A two-helix minibinder against S-adenosylmethionine decarboxylase proenzyme

The target, S-adenosylmethionine decarboxylase proenzyme from Paraglaciecola: MQNNYTPGKHLLLDLYQARNLSDISSVEQALMEAASACDAIVLQKNFHSFGEEQGITGMLLLSESHISIHTWPESHFAAVDIFMCGNCDPNLALAPIKKHFCPERVDVREFDRGTLLKKPLQIDGSI

The 65-residue starting binder: MEEEEEEEEEVENLELLLEIMKLRLQWFEERIEQNPDGGELWRKIREALKKRIEQLEKEIEEKKS

A model of the two together, with the target as the first chain:
Amino acid sequence: MQNNYTPGKHLLLDLYQARNLSDISSVEQALMEAASACDAIVLQKNFHSFGEEQGITGMLLLSESHISIHTWPESHFAAVDIFMCGNCDPNLALAPIKKHFCPERVDVREFDRGTLLKKPLQIDGSI
Amino acid sequence: MEEEEEEEEEVENLELLLEIMKLRLQWFEERIEQNPDGGELWRKIREALKKRIEQLEKEIEEKKS
Repeated sequence: MQNNYTPGKHLLLDLYQARNLSDISSVEQALMEAASACDAIVLQKNFHSFGEEQGITGMLLLSESHISIHTWPESHFAAVDIFMCGNCDPNLALAPIKKHFCPERVDVREFDRGTLLKKPLQIDGSI
Repeated sequence: MEEEEEEEEEVENLELLLEIMKLRLQWFEERIEQNPDGGELWRKIREALKKRIEQLEKEIEEKKS
């Protein structure tokens, strides 16, 4: 019997009335701390600023996961996407994210991704 | 050779960011559709995101040409 793969969790965080959304180094540090809180290993950082008064889009590629962010300083809003596979708990990222961005409200949506990670060989030929 | 490889890597990074921006736009469109009273904030965020996507697409095209 094949062992079941631990399901992944995807968190969508909407941060309202947030601060510290314009400095690319600060935003990067926030995601690095979020990954550390989840004991995730960072493989790649990829951040882009659309201008000093404009937002930032960035992501961390993790060994089995990713964290991404989009900021709108002009609207005091940020969207953080956290996907974790395996035994990692993405909810552990909430504290450092709240600490860094100081939102007045966080809207969290959680989605489970499959109870089994479909092996490519079992699925790719049938569908 | 080295300049070409660095430029290709930069384009790949921008293309990855473009992908996650488009996925996020899809989430905003779905949320606005499900909650049409979601207000001006969501529409402003969506329009800004669309503009940034267009900006990044142009930047990628310029680097490829």

The site lay mostly across the target's strands. The binder's first helix ran from target Q44 and N46, over T57, M59 and H70, to a charged area around D14, D81 and R109. Its second helix rested on the target's aromatic F50, W72 and F77. All structures and outcomes here were computed, and none was tested experimentally. Each mutant carried several binder mutations and was made from, and compared with, the running best, initially the starting design.

In the L17F, R24Q, A48G mutant, the binder's predicted hold on the target was far weaker. F17 reached target M59 but left H48, and Q24 traded salt bridges with target D14 and D81 for hydrogen bonds to S68 and H70. The binder shifted, and its N13 came away from target N46, perhaps to accommodate the ring.

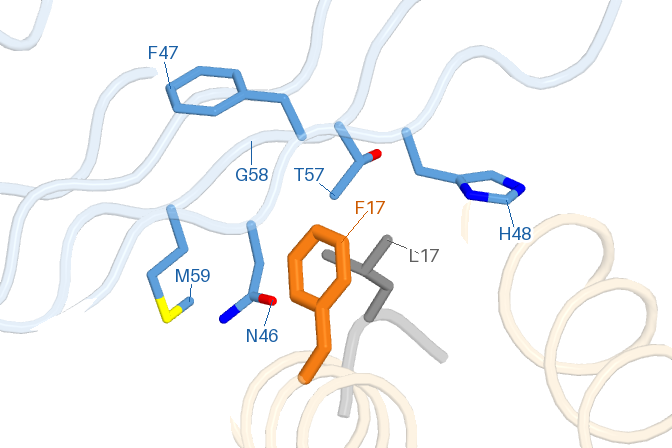
L17F near target N46, H48, T57 and M59, with the old side chain gray, the new one orange and target residues blue. Each close-up shows one of several predicted models, with close polar atoms joined by dashes; only those that persist from model to model count as bonds in the text.

Here L41T, W42R and L49Y lowered predicted binding sharply. T41 lost the leucine's contact with target Y16, and R42 gave up packing on target F77 while bringing a positive charge near target R105. Y49 touched both W72 and F77 of the target, but the binder moved and its N13 lost the hydrogen bonds to target Q44 and N46.

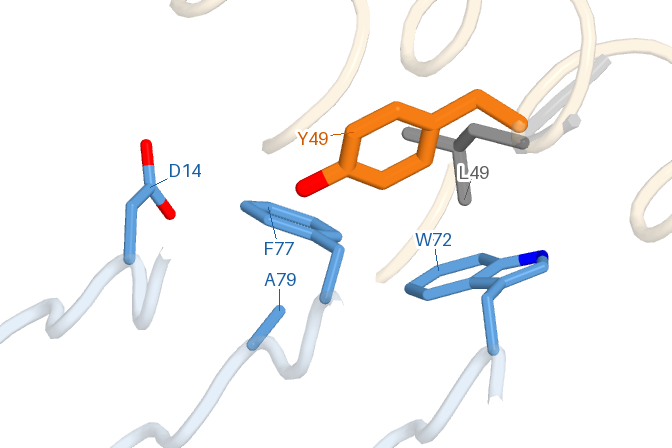
L49Y near target D14, W72, F77 and A79, with the old binder laid onto the new pose.

Modelled engagement of the target by the W27V, A48W mutant waned greatly, and the binder could not be placed reliably. W27 had covered target L12 and F111, while A48 had only grazed target W72 and E74. Lost cover at one position or added bulk at the other could have been responsible.

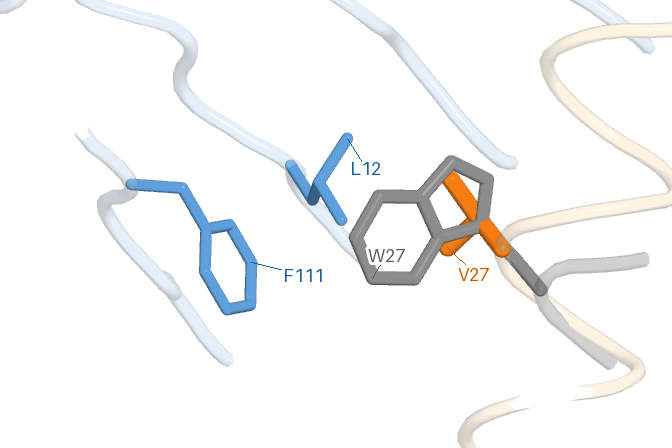
W27V with target L12 and F111.

With A48I and R52Y, the predicted hold was much weaker, and no dependable complex emerged. Binder R52 had lain against target F50 and W72, hydrogen-bonded to the backbone of T71 and paired with E74. Tyrosine can pack against rings, but it cannot supply that charge.

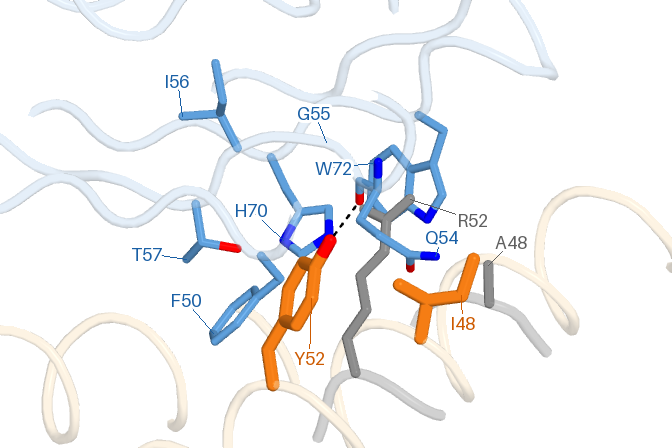
R52Y and A48I near target F50, T57, H70 and W72.

Together, R24E, R31M and W42S lowered computed binding steeply and left the binder's position uncertain. The two arginines had formed salt bridges with target D14, D81 and D107, and W42 had leaned on target F77. Charge pairing and aromatic bulk were removed at once, so their shares could not be separated.

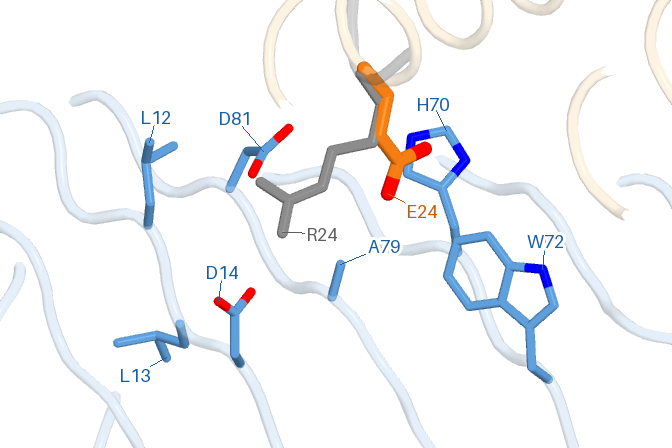
R24E near target D14, H70 and D81, with the mutant laid onto the earlier pose.

Predicted engagement by the N13Y, I20F, E59R mutant fell steeply, with no trustworthy arrangement to inspect. Binder N13 had hydrogen-bonded to target Q44 and N46, and I20 had nestled against target T57, M59 and H70. Rigid rings may have been too large for these positions, whereas E59 had scarcely reached target H48.

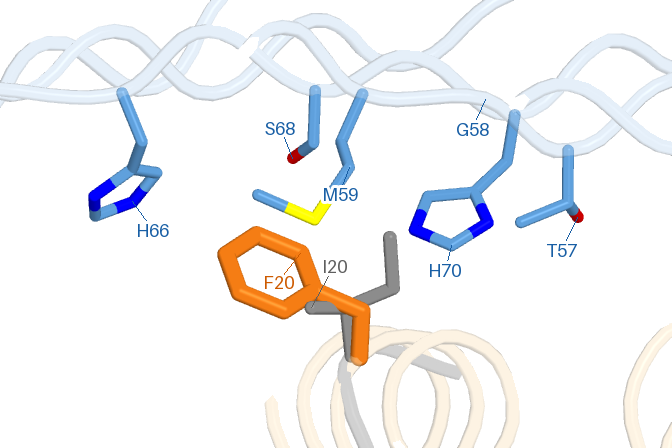
I20F near target T57, M59 and H70, with the mutant laid onto the earlier pose.

In the L17Y, R31E, R52Y mutant, the modelled hold was far weaker and the docking unresolved. The mutations put a ring where leucine had fitted over target T57 and G58, reversed a charge that had paired with target D14 and D107, and removed the arginine bonded to target T71. Any of these might have been costly.

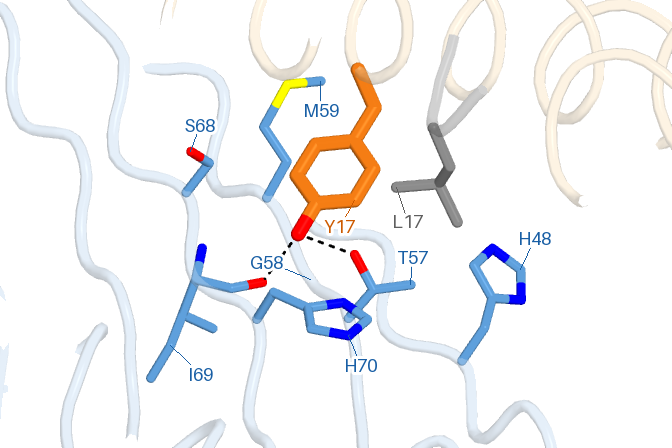
L17Y near target H48, T57, G58, M59 and H70.

Here R24K and R52I cut predicted binding heavily, and the binder had no reliable placement. Lysine kept the positive charge, though not the forked tip with which R24 had spanned target D14 and D81. Isoleucine could offer neither of R52's polar links, to target T71 and E74.

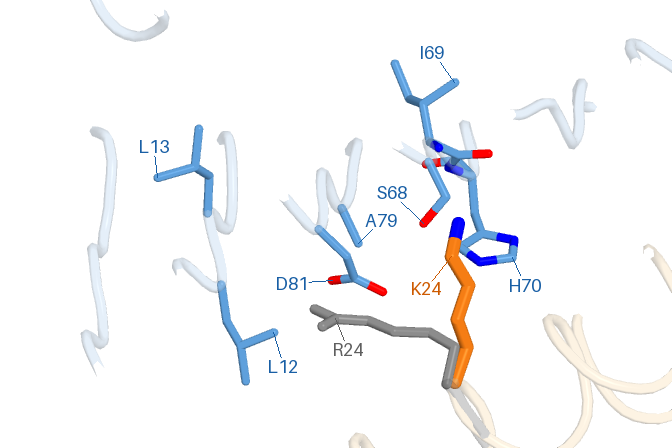
R24K near target H70, A79 and D81, with the mutant laid onto the earlier pose.

Computed engagement by the L17F, W27I, L56F mutant dropped greatly. I27 still touched target L12 and F111, and position 56 moved from target H48 to F50 and T57. F17, however, lost target N46 and H48, and the neighbouring binder I20 came off target T57 and M59, suggesting that the added rings disturbed the seating of the first helix.

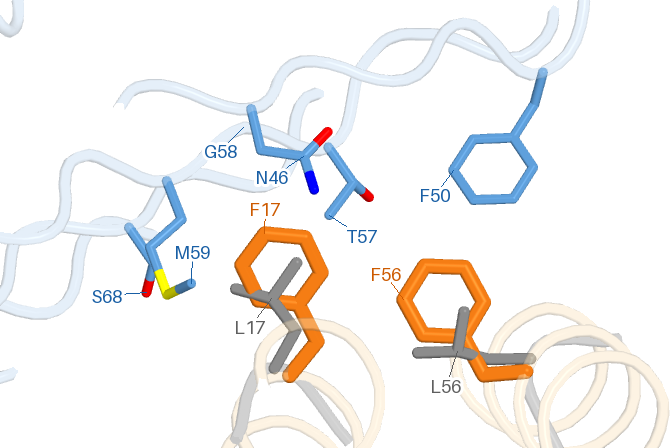
L17F and L56F near target N46, F50, T57 and M59, with the old binder laid onto the new pose.

In the L16Q, R24Q, L41A mutant, the predicted hold was about the same, and the starting design remained the running best. Q16 stayed on target M59 and added a hydrogen bond to N46. Q24 touched target H70 without the former salt bridges, and A41 no longer reached target Y16. Either the lost contacts mattered little or the gains offset them.

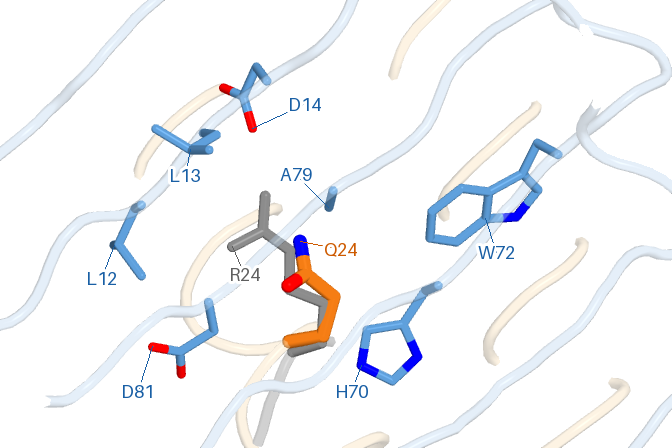
R24Q near target D14, H70, A79 and D81.

Here L16M and E57K raised predicted binding, and both were carried forward in the new running best. M16 lay against target M59 just as leucine had, and binder position 57 made no lasting contact before or after. A more flexible side chain or a less negative binder surface may have helped, but the contacts did not explain the gain.

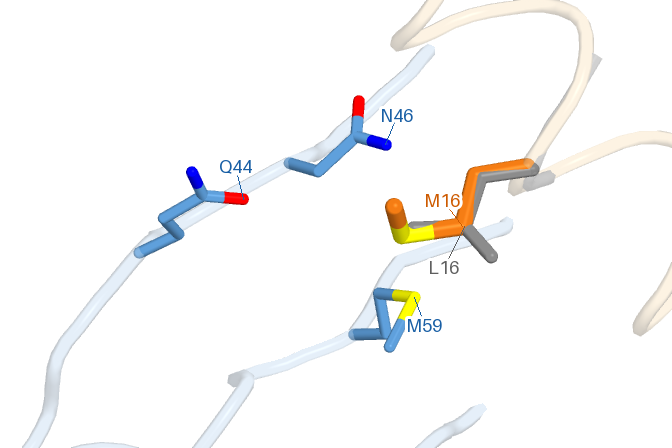
L16M with target Q44, N46 and M59.

Modelled engagement by the L17I, R24E, F28D mutant persisted essentially unchanged, and the mutations were not kept. I17 retained target N46, H48 and T57. E24 lay on target H70 and W72 without salt bridges, and D28 gave up most of the phenylalanine's packing, while binder W42 picked up target Y16 and F77. Neither R24 nor F28 appeared indispensable in this combination.

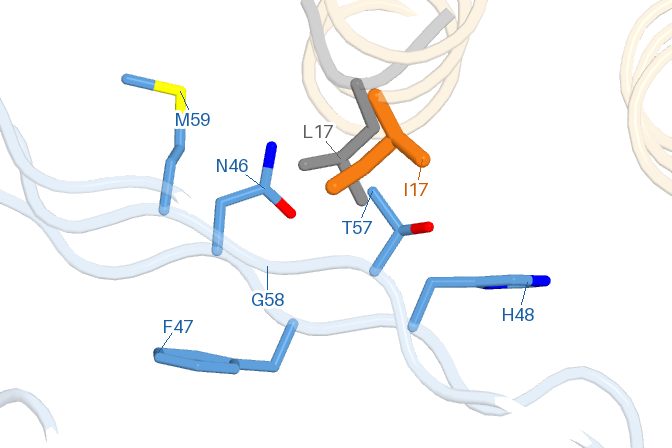
L17I near target N46, H48, T57 and G58.

With R24Q, F28Q and E59Q, the predicted hold was roughly unchanged, so the running best stood. Q24 kept only target H70, Q28 lost target W72 and F77, and Q59 remained at the fringe of target H48. Binder W42 again settled on target Y16 and F77, possibly compensating for the missing ring.

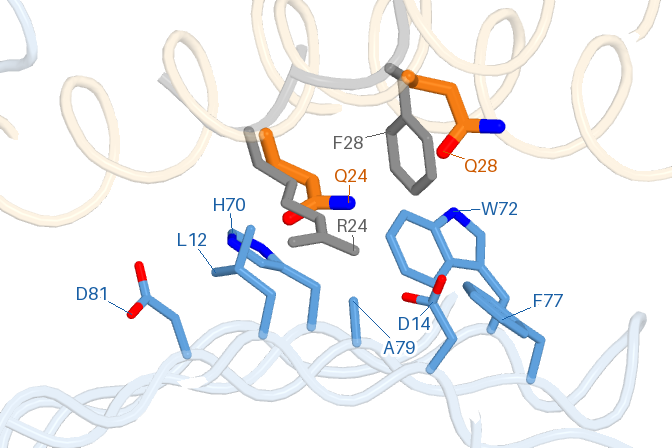
R24Q and F28Q near target D14, H70, W72, F77 and D81.

The pair F28R and L49M lowered computed binding sharply, even though R28 made a salt bridge with target D14 and still touched F77. M49 stayed on target W72, but binder I45 lost its backbone hydrogen bond to that residue. Since other replacements of F28 had been tolerated, the cost may have come from arginine in particular or from changing L49.

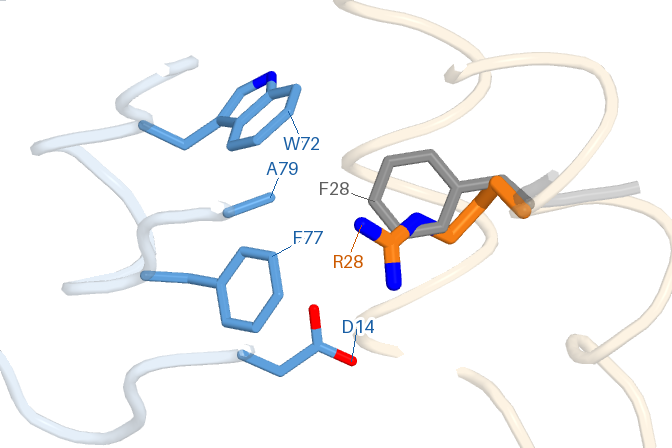
F28R with target D14, W72, F77 and A79.

Predicted engagement by the E7L, M21A, A48G mutant waned severely, leaving no credible complex. E7 had made no lasting target contact, whereas M21 had stretched across target F50, T57 and H70. Alanine probably left that space unfilled, and glycine may also have loosened the second helix.

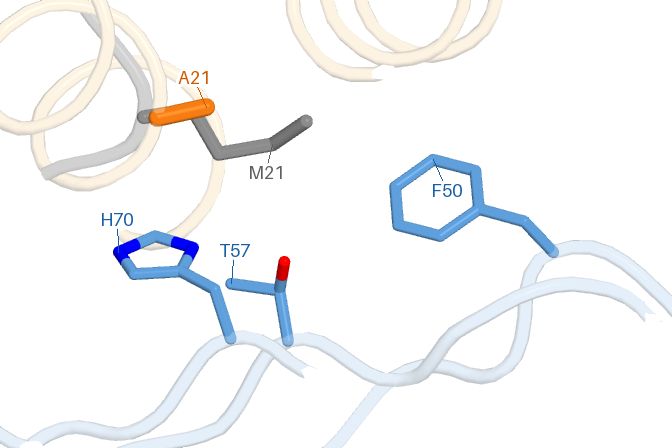
M21A with target F50, T57 and H70, the mutant laid onto the earlier pose.

In the R24Y, R31H mutant, the modelled hold was weaker. Y24 lay against target H70, W72 and A79, but H31 only brushed target R109, and the salt bridges of both arginines were gone. Binder F28 also came off target W72 and F77. The tyrosine's packing apparently did not make up for these losses.

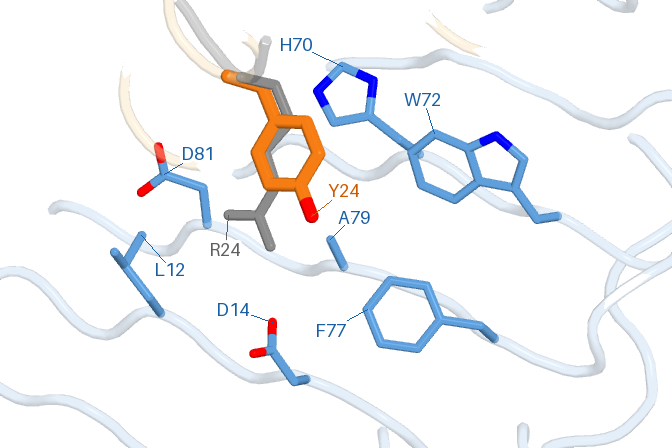
R24Y near target D14, H70, W72, A79 and D81.

Here I20M and A48I reduced predicted binding greatly, and the binder's placement became uncertain. Methionine replaced a compact, branched side chain over target T57, M59 and H70, while isoleucine added bulk beside target W72. Either could have spoiled a close fit.

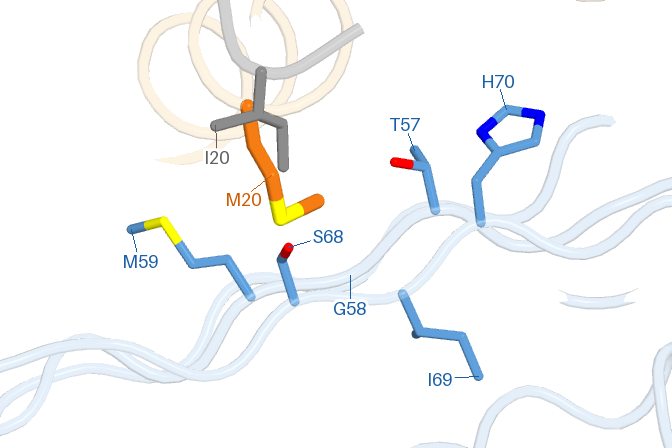
I20M near target T57, M59, S68 and H70.

Computed engagement by the L23F, W27D, E59L mutant intensified, making it the running best. L23 had made no lasting contact, but F23 reached target L12 and the loop residue L121. W27 had rested on target L12 and R109, and D27 instead formed a salt bridge with R109. L59 still only skimmed target H48, while binder I20 and R24 gained backbone hydrogen bonds with target H70 and L13, respectively. The new ring plausibly took over the hydrophobic role at target L12 as the acid answered the arginine, although no mutation was tested alone.

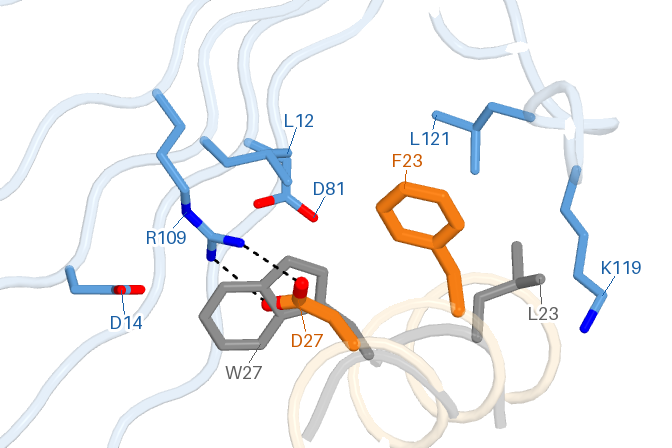
W27D and L23F near target L12, R109, K119 and L121.

In the L17F, Q55M mutant, the predicted hold was far weaker. M55 gained packing on target F50, but F17 left target N46 and H48 for S68 and H70. Binder N13 lost target N46, and binder I20 lost target T57. As in the earlier L17F mutants, the ring seemed to pull this end of the helix away from target N46.

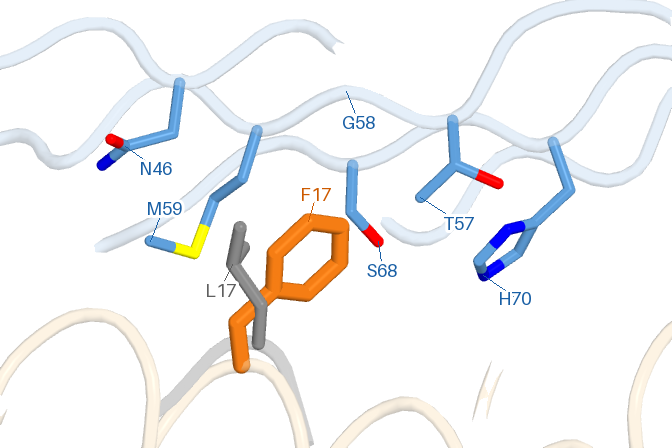
L17F near target N46, T57, M59, S68 and H70, with the old binder laid onto the new pose.

The best design overall carried L16M, L23F, W27D, E57K and E59L. It was predicted to bind better than the start, with a confidently modelled interface.

Its sequence: MEEEEEEEEEVENLEMLLEIMKFRLQDFEERIEQNPDGGELWRKIREALKKRIEQLKKLIEEKKS

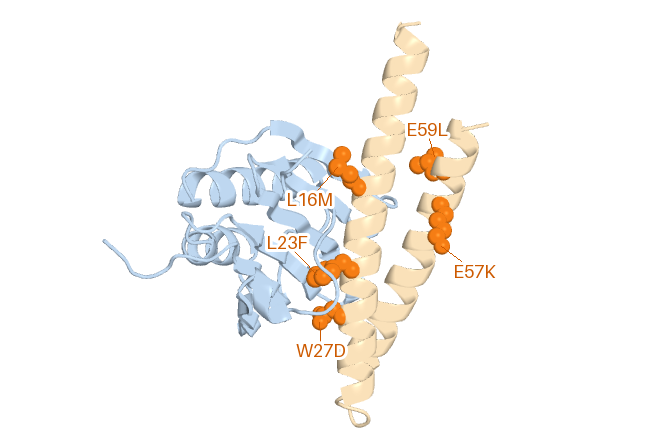
The final complex, with the target pale blue, the binder pale orange and side chains that differ from the start as orange spheres.

The predictions favored a first helix seated closely on the target's strands by nonaromatic hydrophobic side chains: binder M16 on target M59, and binder L17, I20 and M21 around target T57, with N13 hydrogen-bonding to target Q44 and N46. Isoleucine was tolerated at 17, but every mutant with a ring there, or with I20 or M21 replaced, fared far worse. Farther along, the favored combination was an aromatic residue at 23 for target L12 and L121 and an acid at 27 for target R109. Binder R24 and F28 could be given up in some combinations despite their prominent contacts, whereas every mutant lacking R31, a partner of target D14, lost ground.

On the second helix, the predictions favored keeping W42, I45 and L49 against the target's W72 and F77 patch, alanine at 48, and R52 beside target F50, T71 and W72. Because mutations always came in groups, these preferences remained inferences. They argued against adding bulk to the centre of the interface, hollowing it out or replacing A48 or R52, and for seeking new contacts around target L12, R109 and L121.